Side chains at the interface of a minibinder and a DUF427 protein

The starting design is an 86-residue minibinder with three helices, set against a DUF427 domain-containing protein from Didymodactylos carnosus. All structures and outcomes here are computed, so every judgment of binding describes a predicted interface with no experiment behind it.

Target sequence: MDCKQGLLFISALLMAAYCYPQKKNQQFQDETTDKIIPSSKEWKATWNNQIIARSKNTIIVEGNTYFPPESVQMEYLKSTDYHTTCKWKGVASYYSLIVDDKENENAAWYYPEPKPEATIIKHYVAFYKGISVEEEN

Starting binder sequence: SQAERYLEVIAEIRKLAAKGKPELALKILLYLIQHMEHAKEARQEAMQKHGSLSLDVYYDVAELEEIEKQAQKILEILEEQIAANQ

In silico complex, binder last:
């Protein structure tokens, strides 16, 4: 079963079959073959005019940018009881964002006890639900 | 710390190898090696650009070097395990 988080950012008709396909260039053309792509590019997550996370040490998994916990402004995050399950990553736990008394419920997720293949993103945080996630430069 | 997270990945790789799953262990090891290379790049860029390190790019150099040595030894073991299975 595909991970729900990635599908929620993409158009509804392609969500389930298209969790993370990304057309690769090359006369070799094909499906995405790498699930986990470390990045040294700087990424930034912004919501309600506040930088929530910024890092040059993110990992991209199925099109979602995962931020190391040290790069996340945890004062804006509140743990919730909402959980989802990804077949190969395990059980995701969620945070709501609270910025200037505005709340974005369950808008961030992380894996506190990932399955083996996803161990490298343990505690990394990803964002959706209108949070801007942009590569800088 | 990032070093602690890398060591947890190493521990998981060792468990998979011990359970007779060297191909999955190798896949995860290659992700780890690539991540460590990117972390070194990010640290170098931060020092060149800002002359200082933020927490997300910081690591203790000796700790990372030791983790890289462990990763290299595990890589050799896994390659032998996989070759023996062919």
């Amino acid at each position: 079963m595909d991970c729900k988080q990635g599908l929620l950012f993409i158009s509804a008709l392609l969500m389930a079959a298209y969790c993370y396909p990304q057309k690769k260039n090359q006369q070799f053309q094909d499906e995405t073959t790498d699930k986990i792509i470390p990045s040294s590019k700087e990424w930034k997550a912004t919501w309600n005019n506040q930088i929530i996370a910024r890092s040059k040490n993110t990992i991209i998994v199925e099109g979602n940018t995962y931020f190391p916990p040290e790069s996340v402004q945890m004062e804006y995050l509140k743990s919730t009881d909402y959980h989802t399950t990804c077949k190969w990553k395990g059980v995701a736990s969620y945070y709501s964002l609270i910025v200037d008394d505005k709340e974005n419920e369950n808008a961030a997720w992380y894996y506190p006890e990932p399955k083996p293949e996803a161990t490298i993103i343990k505690h990394y945080v990803a964002f959706y639900k209108g949070i801007s996630v942009e590569e800088e430069n | 710390s990032q070093a602690e997270r890398y060591l947890e990945v190493i521990a998981e790789i060792r468990k998979l190898a011990a359970k007779g799953k060297p191909e999955l262990a190798l896949k995860i090891l290659l992700y780890l090696i690539q991540h460590m290379e990117h972390a070194k790049e990010a640290r170098q860029e931060a020092m060149q650009k800002h002359g200082s390190l933020s927490l997300d790019v910081y690591y203790d150099v000796a700790e990372l070097e030791e983790i890289e040595k462990q990763a290299q030894k595990i890589l050799e073991i896994l390659e032998e395990q996989i070759a023996a299975n062919q």

The binder's first two helices make most of the contacts. On helix 1, Arg5 and Glu8 form salt bridges with the target's Glu70 and Lys122, while Val9 and Glu12 lie against the target loop running from Pro116 to Ile120. On helix 2, Tyr31, Gln34, His35 and His38 cover the target's Ile36, Pro38, Ser40 and Ile59, and Ala42 meets its Lys56. Each mutant is made from the baseline, meaning the best design so far, and compared with it.

The predicted verdict on I28A with A42S is greatly reduced binding. In the baseline, the binder's Ile28 rests on the target's Glu117 and its Ala42 on the target's Lys56. The mutant cannot be placed reliably on the target. One swap removes hydrophobic bulk and the other adds a hydroxyl, but their effects cannot be separated.

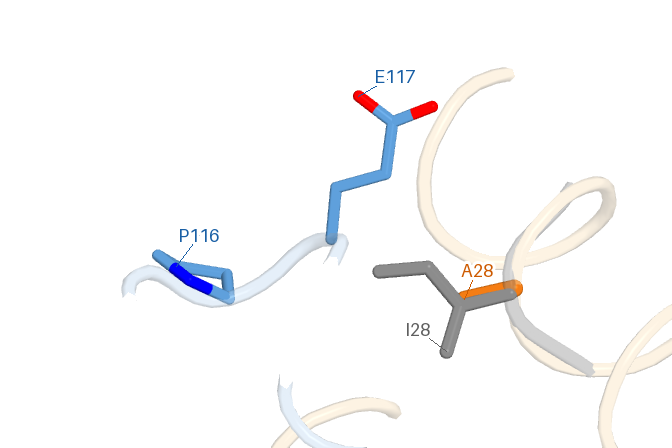
I28A near the target's Pro116 and Glu117, with the mutant laid onto the earlier pose; in all close-ups the old side chain is gray, the new one orange and target residues blue. In every panel, a dashed line is a polar contact in that particular model; the text follows the consensus of the predictions, so the two can differ.

In silico, A42T should lower affinity for the target. Threonine lies against the target's Lys56 just as alanine does, so the contacts do not explain the decline. Threonine branches close to the backbone and suits a helix less well than alanine, which may contribute.

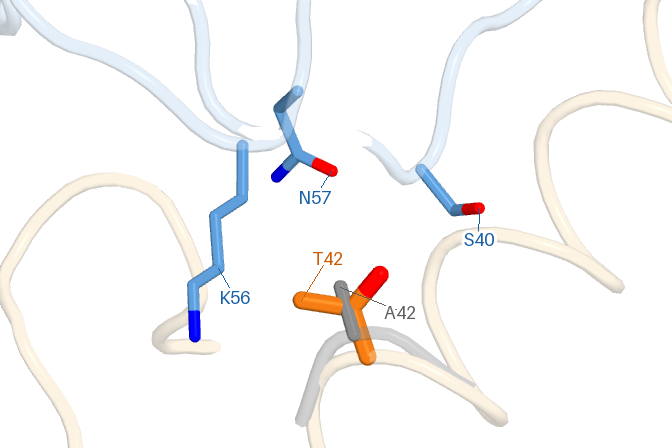
A42T beside the target's Ser40, Lys56 and Asn57, with the old binder laid onto the new pose.

Compared with the baseline, the binder carrying V9K shows a large loss of predicted affinity. Val9, on helix 1, sits against the target's Thr119 and Ile120, and with lysine there no dependable binding mode emerges. A long, charged side chain is probably a poor substitute for a compact hydrophobic one on this patch.

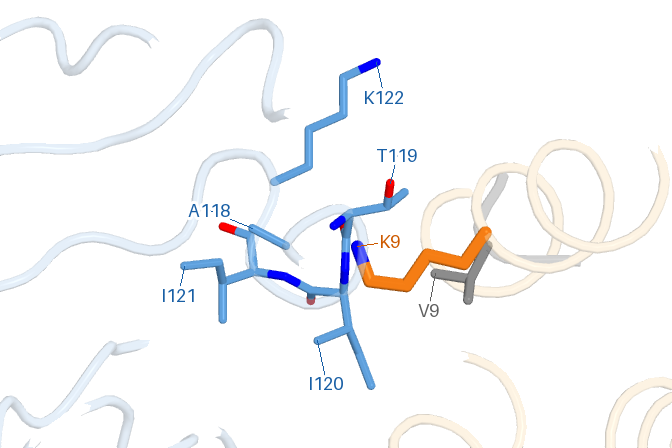
V9K beside the target's Thr119 and Ile120, with the mutant laid onto the earlier pose.

As far as modelled binding goes, K27M with K49R is highly detrimental. The binder's Lys27 has no lasting contact with the target at this stage, and its Lys49 lies near the like charge of the target's Lys56. Arginine keeps that positive charge, while methionine removes one elsewhere on helix 2. The mutant's position becomes uncertain, and the old contacts do not show why.

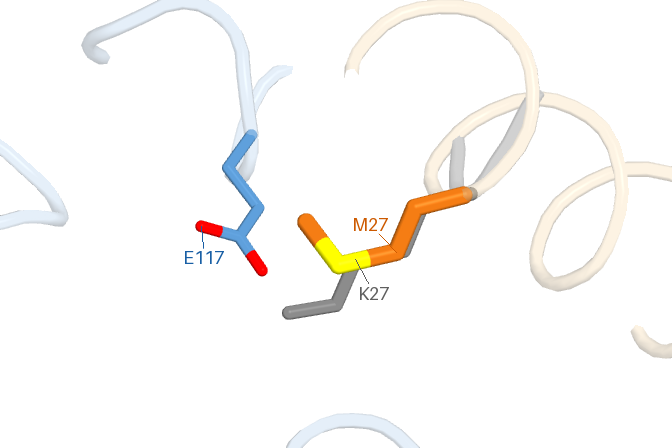
K27M near the target's Glu117, with the mutant laid onto the earlier pose.

Given A39S, the model would expect sharply diminished binding. The binder's Ala39 only grazes the target's Asn57, yet serine leaves the complex without a well-defined arrangement. So light a contact hardly explains this, although alanine may help by stabilizing helix 2.

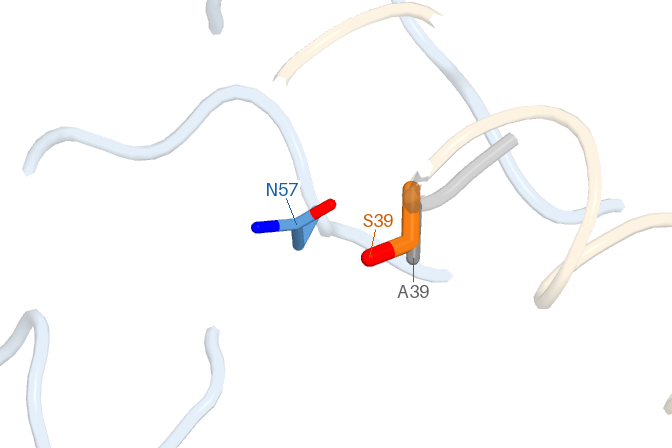
A39S beside the target's Asn57.

The predicted verdict on H38Y with Y59E is greatly improved binding. The binder's His38 lies on the target's Pro38 and Ser40, and tyrosine extends that coverage to Ser39. Aromatic rings stack well against proline, and the larger ring plausibly fits this surface better. Binder position 59, on helix 3, makes no lasting contact as either tyrosine or glutamate, but because the swaps arrive together, neither can take sole credit.

The surroundings change too. The binder's His35 gains contact with the target's Asn57, and its Lys49 no longer sits near the target's Lys56. The binder's Ile28 leaves the target's Glu117, and its Asp56 loses a hydrogen bond to the target's Ser55. Both swaps are carried forward into the new baseline.

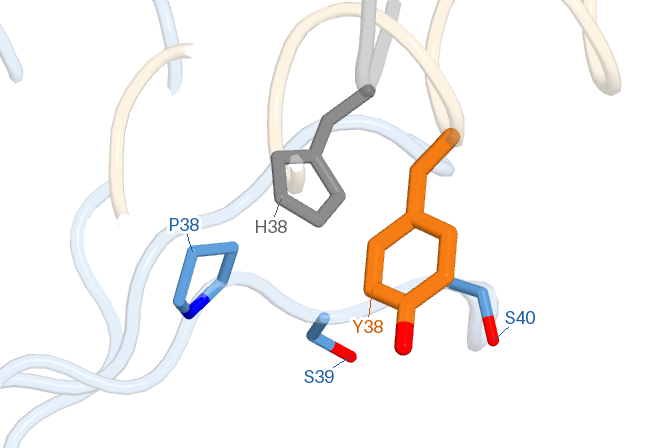
H38Y beside the target's Pro38, Ser39 and Ser40.

In silico, Y38R should lower affinity steeply. It replaces the ring covering the target's Pro38, Ser39 and Ser40 with a flexible, charged side chain, and no convincing complex results. That stretch offers arginine no acidic partner, and the loss of the ring probably matters as well.

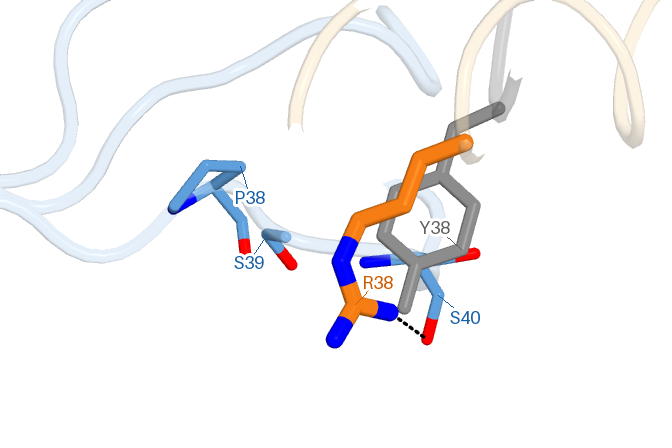
Y38R beside the target's Pro38, Ser39 and Ser40.

Relative to the baseline, the binder carrying Y38M shows a large drop in predicted affinity. Methionine is uncharged and hydrophobic, yet this mutant also fails to settle on the target. Unwanted charge therefore cannot be the whole explanation at binder position 38, and tyrosine's flat, rigid shape seems important.

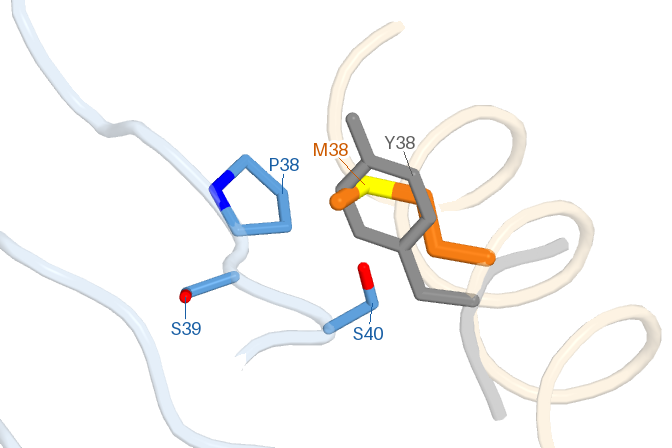
Y38M beside the target's Pro38, Ser39 and Ser40.

For modelled binding, Y31R with Y38M is strongly detrimental. In the current baseline, the binder's Tyr31 hydrogen-bonds to the backbone of the target's Thr33 and lies against Thr33 and Ile36. With both tyrosines gone, the binder has no reliable placement. Y38M does this on its own, so we learn little about arginine at position 31.

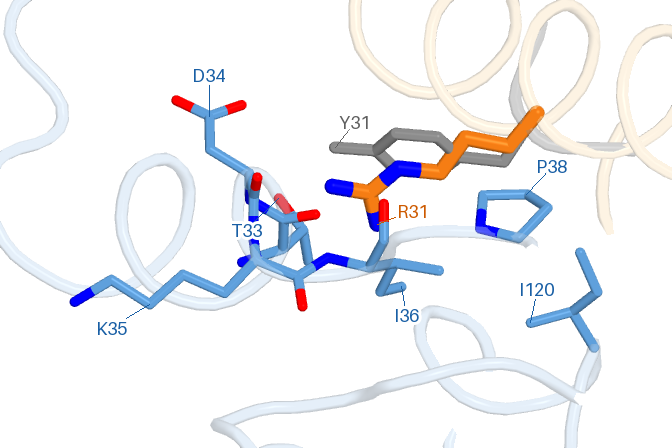
Y31R beside the target's Thr33 and Ile36, with the mutant laid onto the earlier pose.

Given A39H, the model would expect much weaker binding. Histidine presses against the target's Asn57, which alanine only brushes. The binder's Lys27 and Ile28 pick up contacts with the target's Glu117, and its His35 hydrogen-bonds to the backbone of Asn57, but its Tyr31 loses hold of the target's Thr33. The new contacts evidently do not compensate. Since serine also fares badly here, bulk alone is unlikely to explain the preference for alanine.

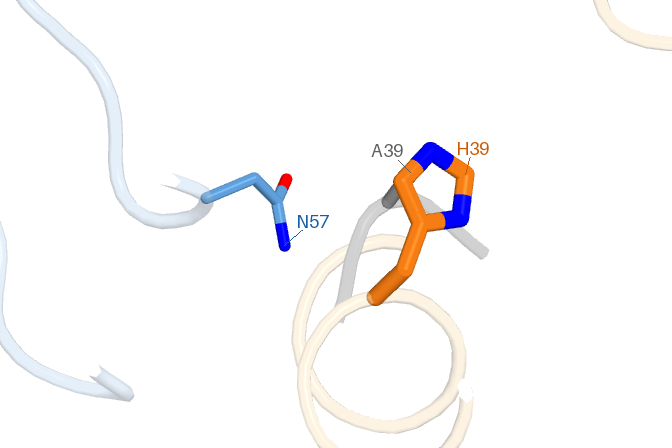
A39H beside the target's Asn57.

The computed verdict on R5E with Y38M is severely reduced binding. The binder's Arg5 rests on the target's Pro69 and Tyr124 and pairs with its Glu70. Glutamate would face that acid with a like charge, and the mutant finds no clear binding mode. Repulsion is plausible, but Y38M is already enough to produce this outcome.

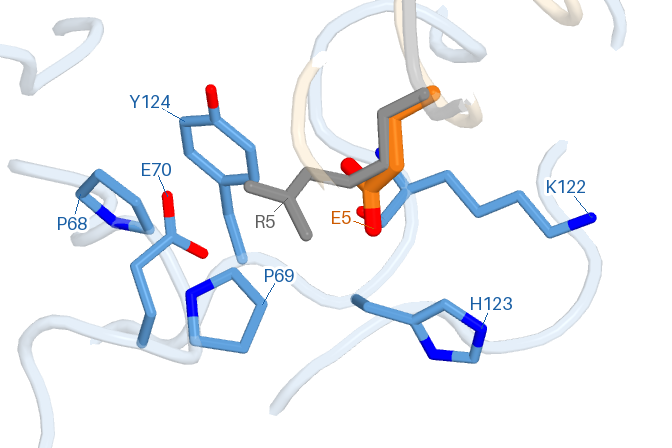
R5E near the target's Pro69, Glu70 and Tyr124, with the mutant laid onto the earlier pose.

In silico, E23D with A42L should lower affinity substantially. The binder's Glu23 makes no persistent target contact, whereas its Ala42 touches the target's Lys56. The mutant cannot be positioned with any certainty. Leucine may crowd that lysine, or aspartate may weaken helix 2, and the pair does not distinguish these possibilities.

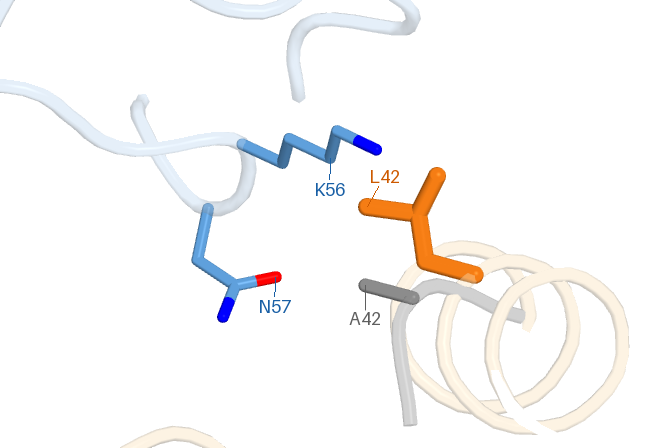
A42L beside the target's Lys56 and Asn57.

Against the baseline, the binder carrying V9K and L24E shows a major loss of predicted affinity. Both swaps put charges on hydrophobic binder positions facing one target loop, with Val9 against Thr119 and Ile120, and Leu24 against Glu117. No stable placement is found. Glutamate beside Glu117 could be repelled, though V9K alone was similarly damaging in the starting design.

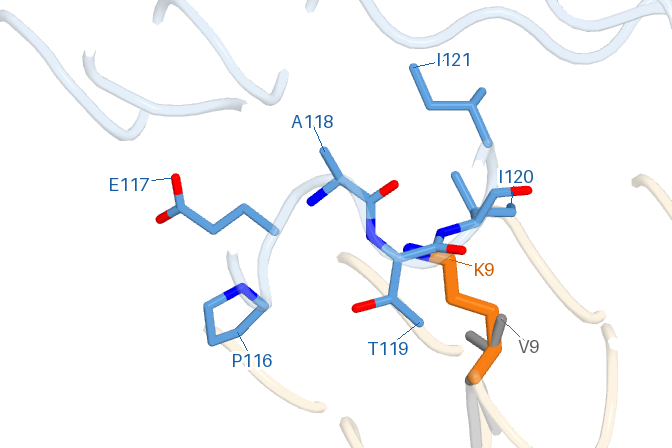
V9K beside the target's Thr119 and Ile120, with the mutant laid onto the earlier pose.

As far as predicted binding goes, L24H with Y38I is very harmful. The binder gives up both the leucine on the target's Glu117 and the ring on its Pro38, Ser39 and Ser40, and the arrangement of the complex becomes unclear. This fits the other replacements of Tyr38, but the share due to histidine is unknown.

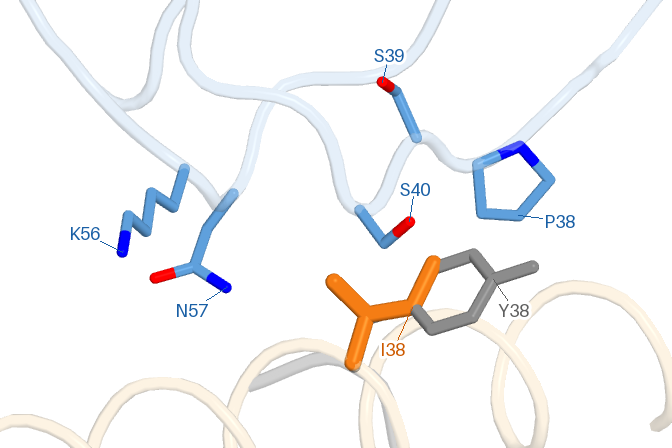
Y38I beside the target's Pro38, Ser39 and Ser40, with the mutant laid onto the earlier pose.

Given K27H, the model would expect greatly diminished binding. The binder's Lys27, unengaged in the starting design, now hydrogen-bonds to the backbone of the target's Asp30, touches Thr33 and forms a salt bridge with Asp34. Histidine, shorter and mostly neutral, keeps none of this, which probably accounts for the loss. The binder's Tyr31 also stops resting on Thr33, and new contacts from its Ile28 and His35 do not make up the difference.

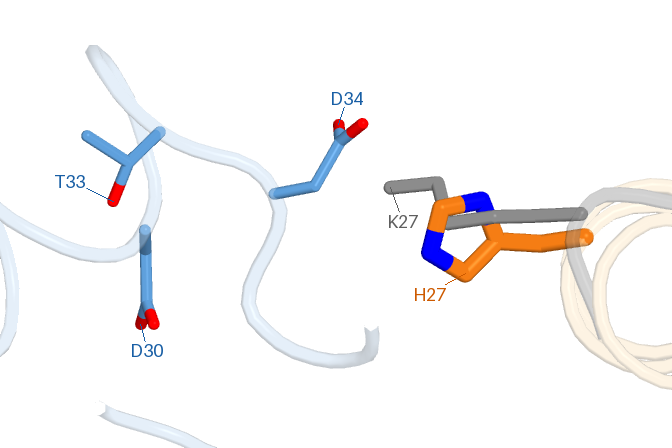
K27H near the target's Asp30, Thr33 and Asp34.

The predicted verdict on Y31I with A39N is reduced binding. Isoleucine still touches the target's Thr33 and Ile36 and reaches Pro38, but it has no hydroxyl to bond with the Thr33 backbone. Asparagine hydrogen-bonds to the target's Asn57, while the binder's His35 loses both its contact with Asn57 and its hydrogen bond to the target's Tyr124. A new hydrogen bond may thus come at the expense of existing ones, though neither swap can be singled out.

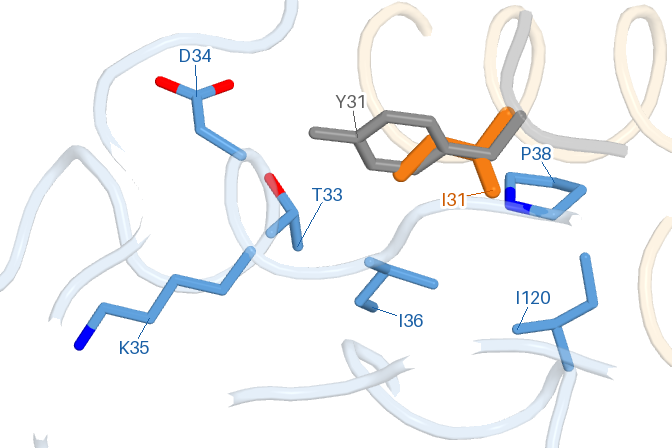
Y31I beside the target's Thr33, Ile36 and Pro38.

In silico, Y38L should lower affinity by a wide margin. Leucine touches the same target residues as tyrosine, namely Pro38, Ser39 and Ser40, and the binder even adds contacts with the target's Pro116 and Glu117. The contacts alone therefore do not explain the result. Together with arginine and methionine, leucine suggests that this site needs tyrosine's broad ring, and perhaps its hydroxyl.

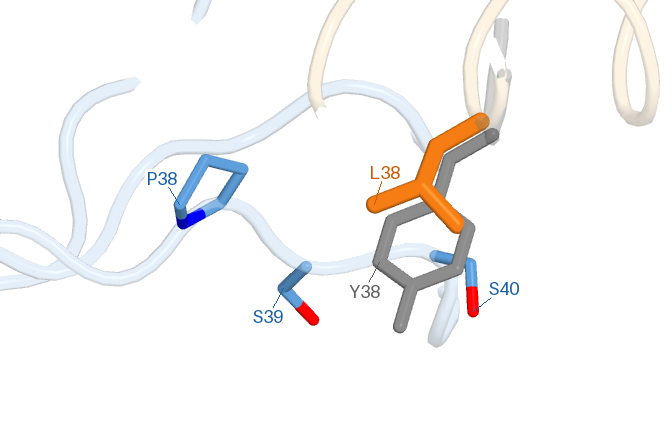
Y38L beside the target's Pro38, Ser39 and Ser40.

Compared with the baseline, the binder carrying A42D and E79G shows a loss of predicted affinity. Aspartate keeps alanine's contact with the target's Lys56 and adds a hydrogen bond to Asn57, and the binder shifts on the target. Binder position 79, on helix 3, has no lasting target contact before or after. Aspartate and glycine both tend to destabilize helices, so either could be responsible.

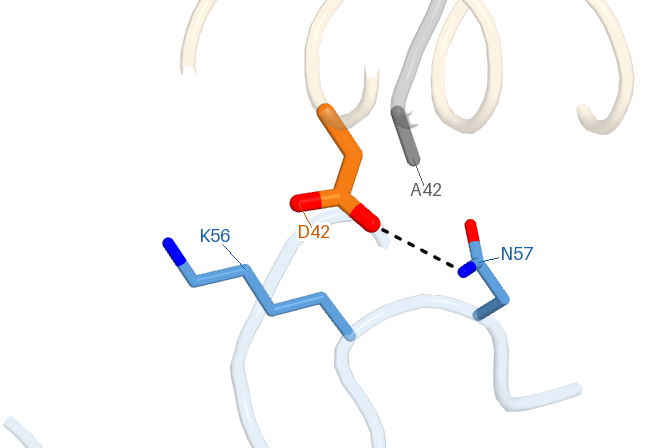
A42D beside the target's Lys56 and Asn57.

As far as modelled binding goes, R5H is beneficial. Arginine lies on the target's Pro69 and Tyr124 and pairs with Glu70. Histidine gives up the salt bridge, hydrogen-bonds to the backbone of the target's Ile120 and nestles against Ile120, Lys122 and Tyr124. The binder shifts, bringing its Leu16 onto the target's Pro116, while its Val9 leaves Ile120 and its Tyr31 leaves Thr33. A compact ring with a backbone hydrogen bond may seat helix 1 better than a flexible charge does. The swap is kept.

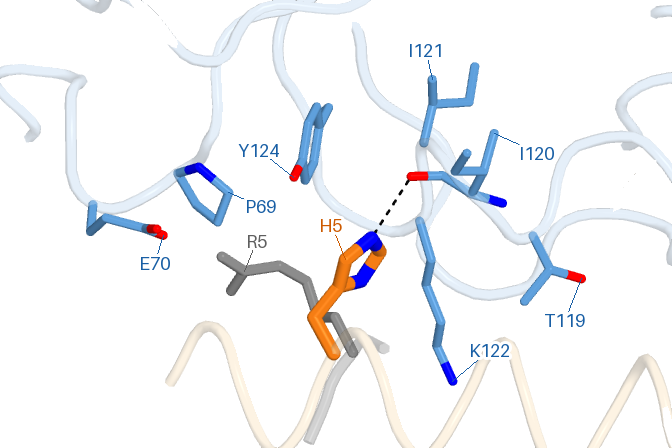
R5H near the target's Glu70, Ile120, Lys122 and Tyr124.

The best design overall carries R5H, H38Y and Y59E. It is predicted to bind far better than the starting design, and its interface is modelled with confidence.

Final binder sequence: SQAEHYLEVIAEIRKLAAKGKPELALKILLYLIQHMEYAKEARQEAMQKHGSLSLDVYEDVAELEEIEKQAQKILEILEEQIAANQ

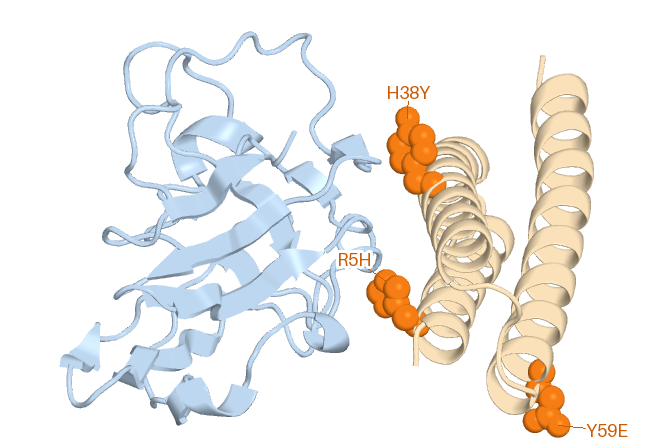
The whole final complex, with the target pale blue, the binder pale orange and the side chains that differ from the start shown as orange spheres.

The predictions favor a binder that holds this target with two helices. On helix 1, they favor histidine at position 5 against the target's Ile120, Lys122 and Tyr124, and a compact hydrophobic residue at position 9 against its Thr119. The binder's Glu8 pairs with the target's Lys122, and its Glu12 and Leu16 cover the target's Pro116, although these three were never varied.

On helix 2, the clearest preference is for tyrosine at position 38, over the target's Pro38, Ser39 and Ser40. Around it, the binder's Tyr31 rests on the target's Ile36, its His35 hydrogen-bonds to Tyr124, its Leu24 meets Glu117 and its Glu45 pairs with Lys56. Alanine is favored at binder positions 39 and 42, near the target's Asn57 and Lys56. Lysine is the safer choice at position 27, even though its contacts vary between designs and are not part of the final interface.

The predictions argue against arginine or nonaromatic hydrophobic residues at binder position 38, lysine at 9, histidine at 27, and larger or more polar residues at 39 and 42. They also warn against simply adding contacts, since several mutants touch the target in new places and are still expected to bind less well.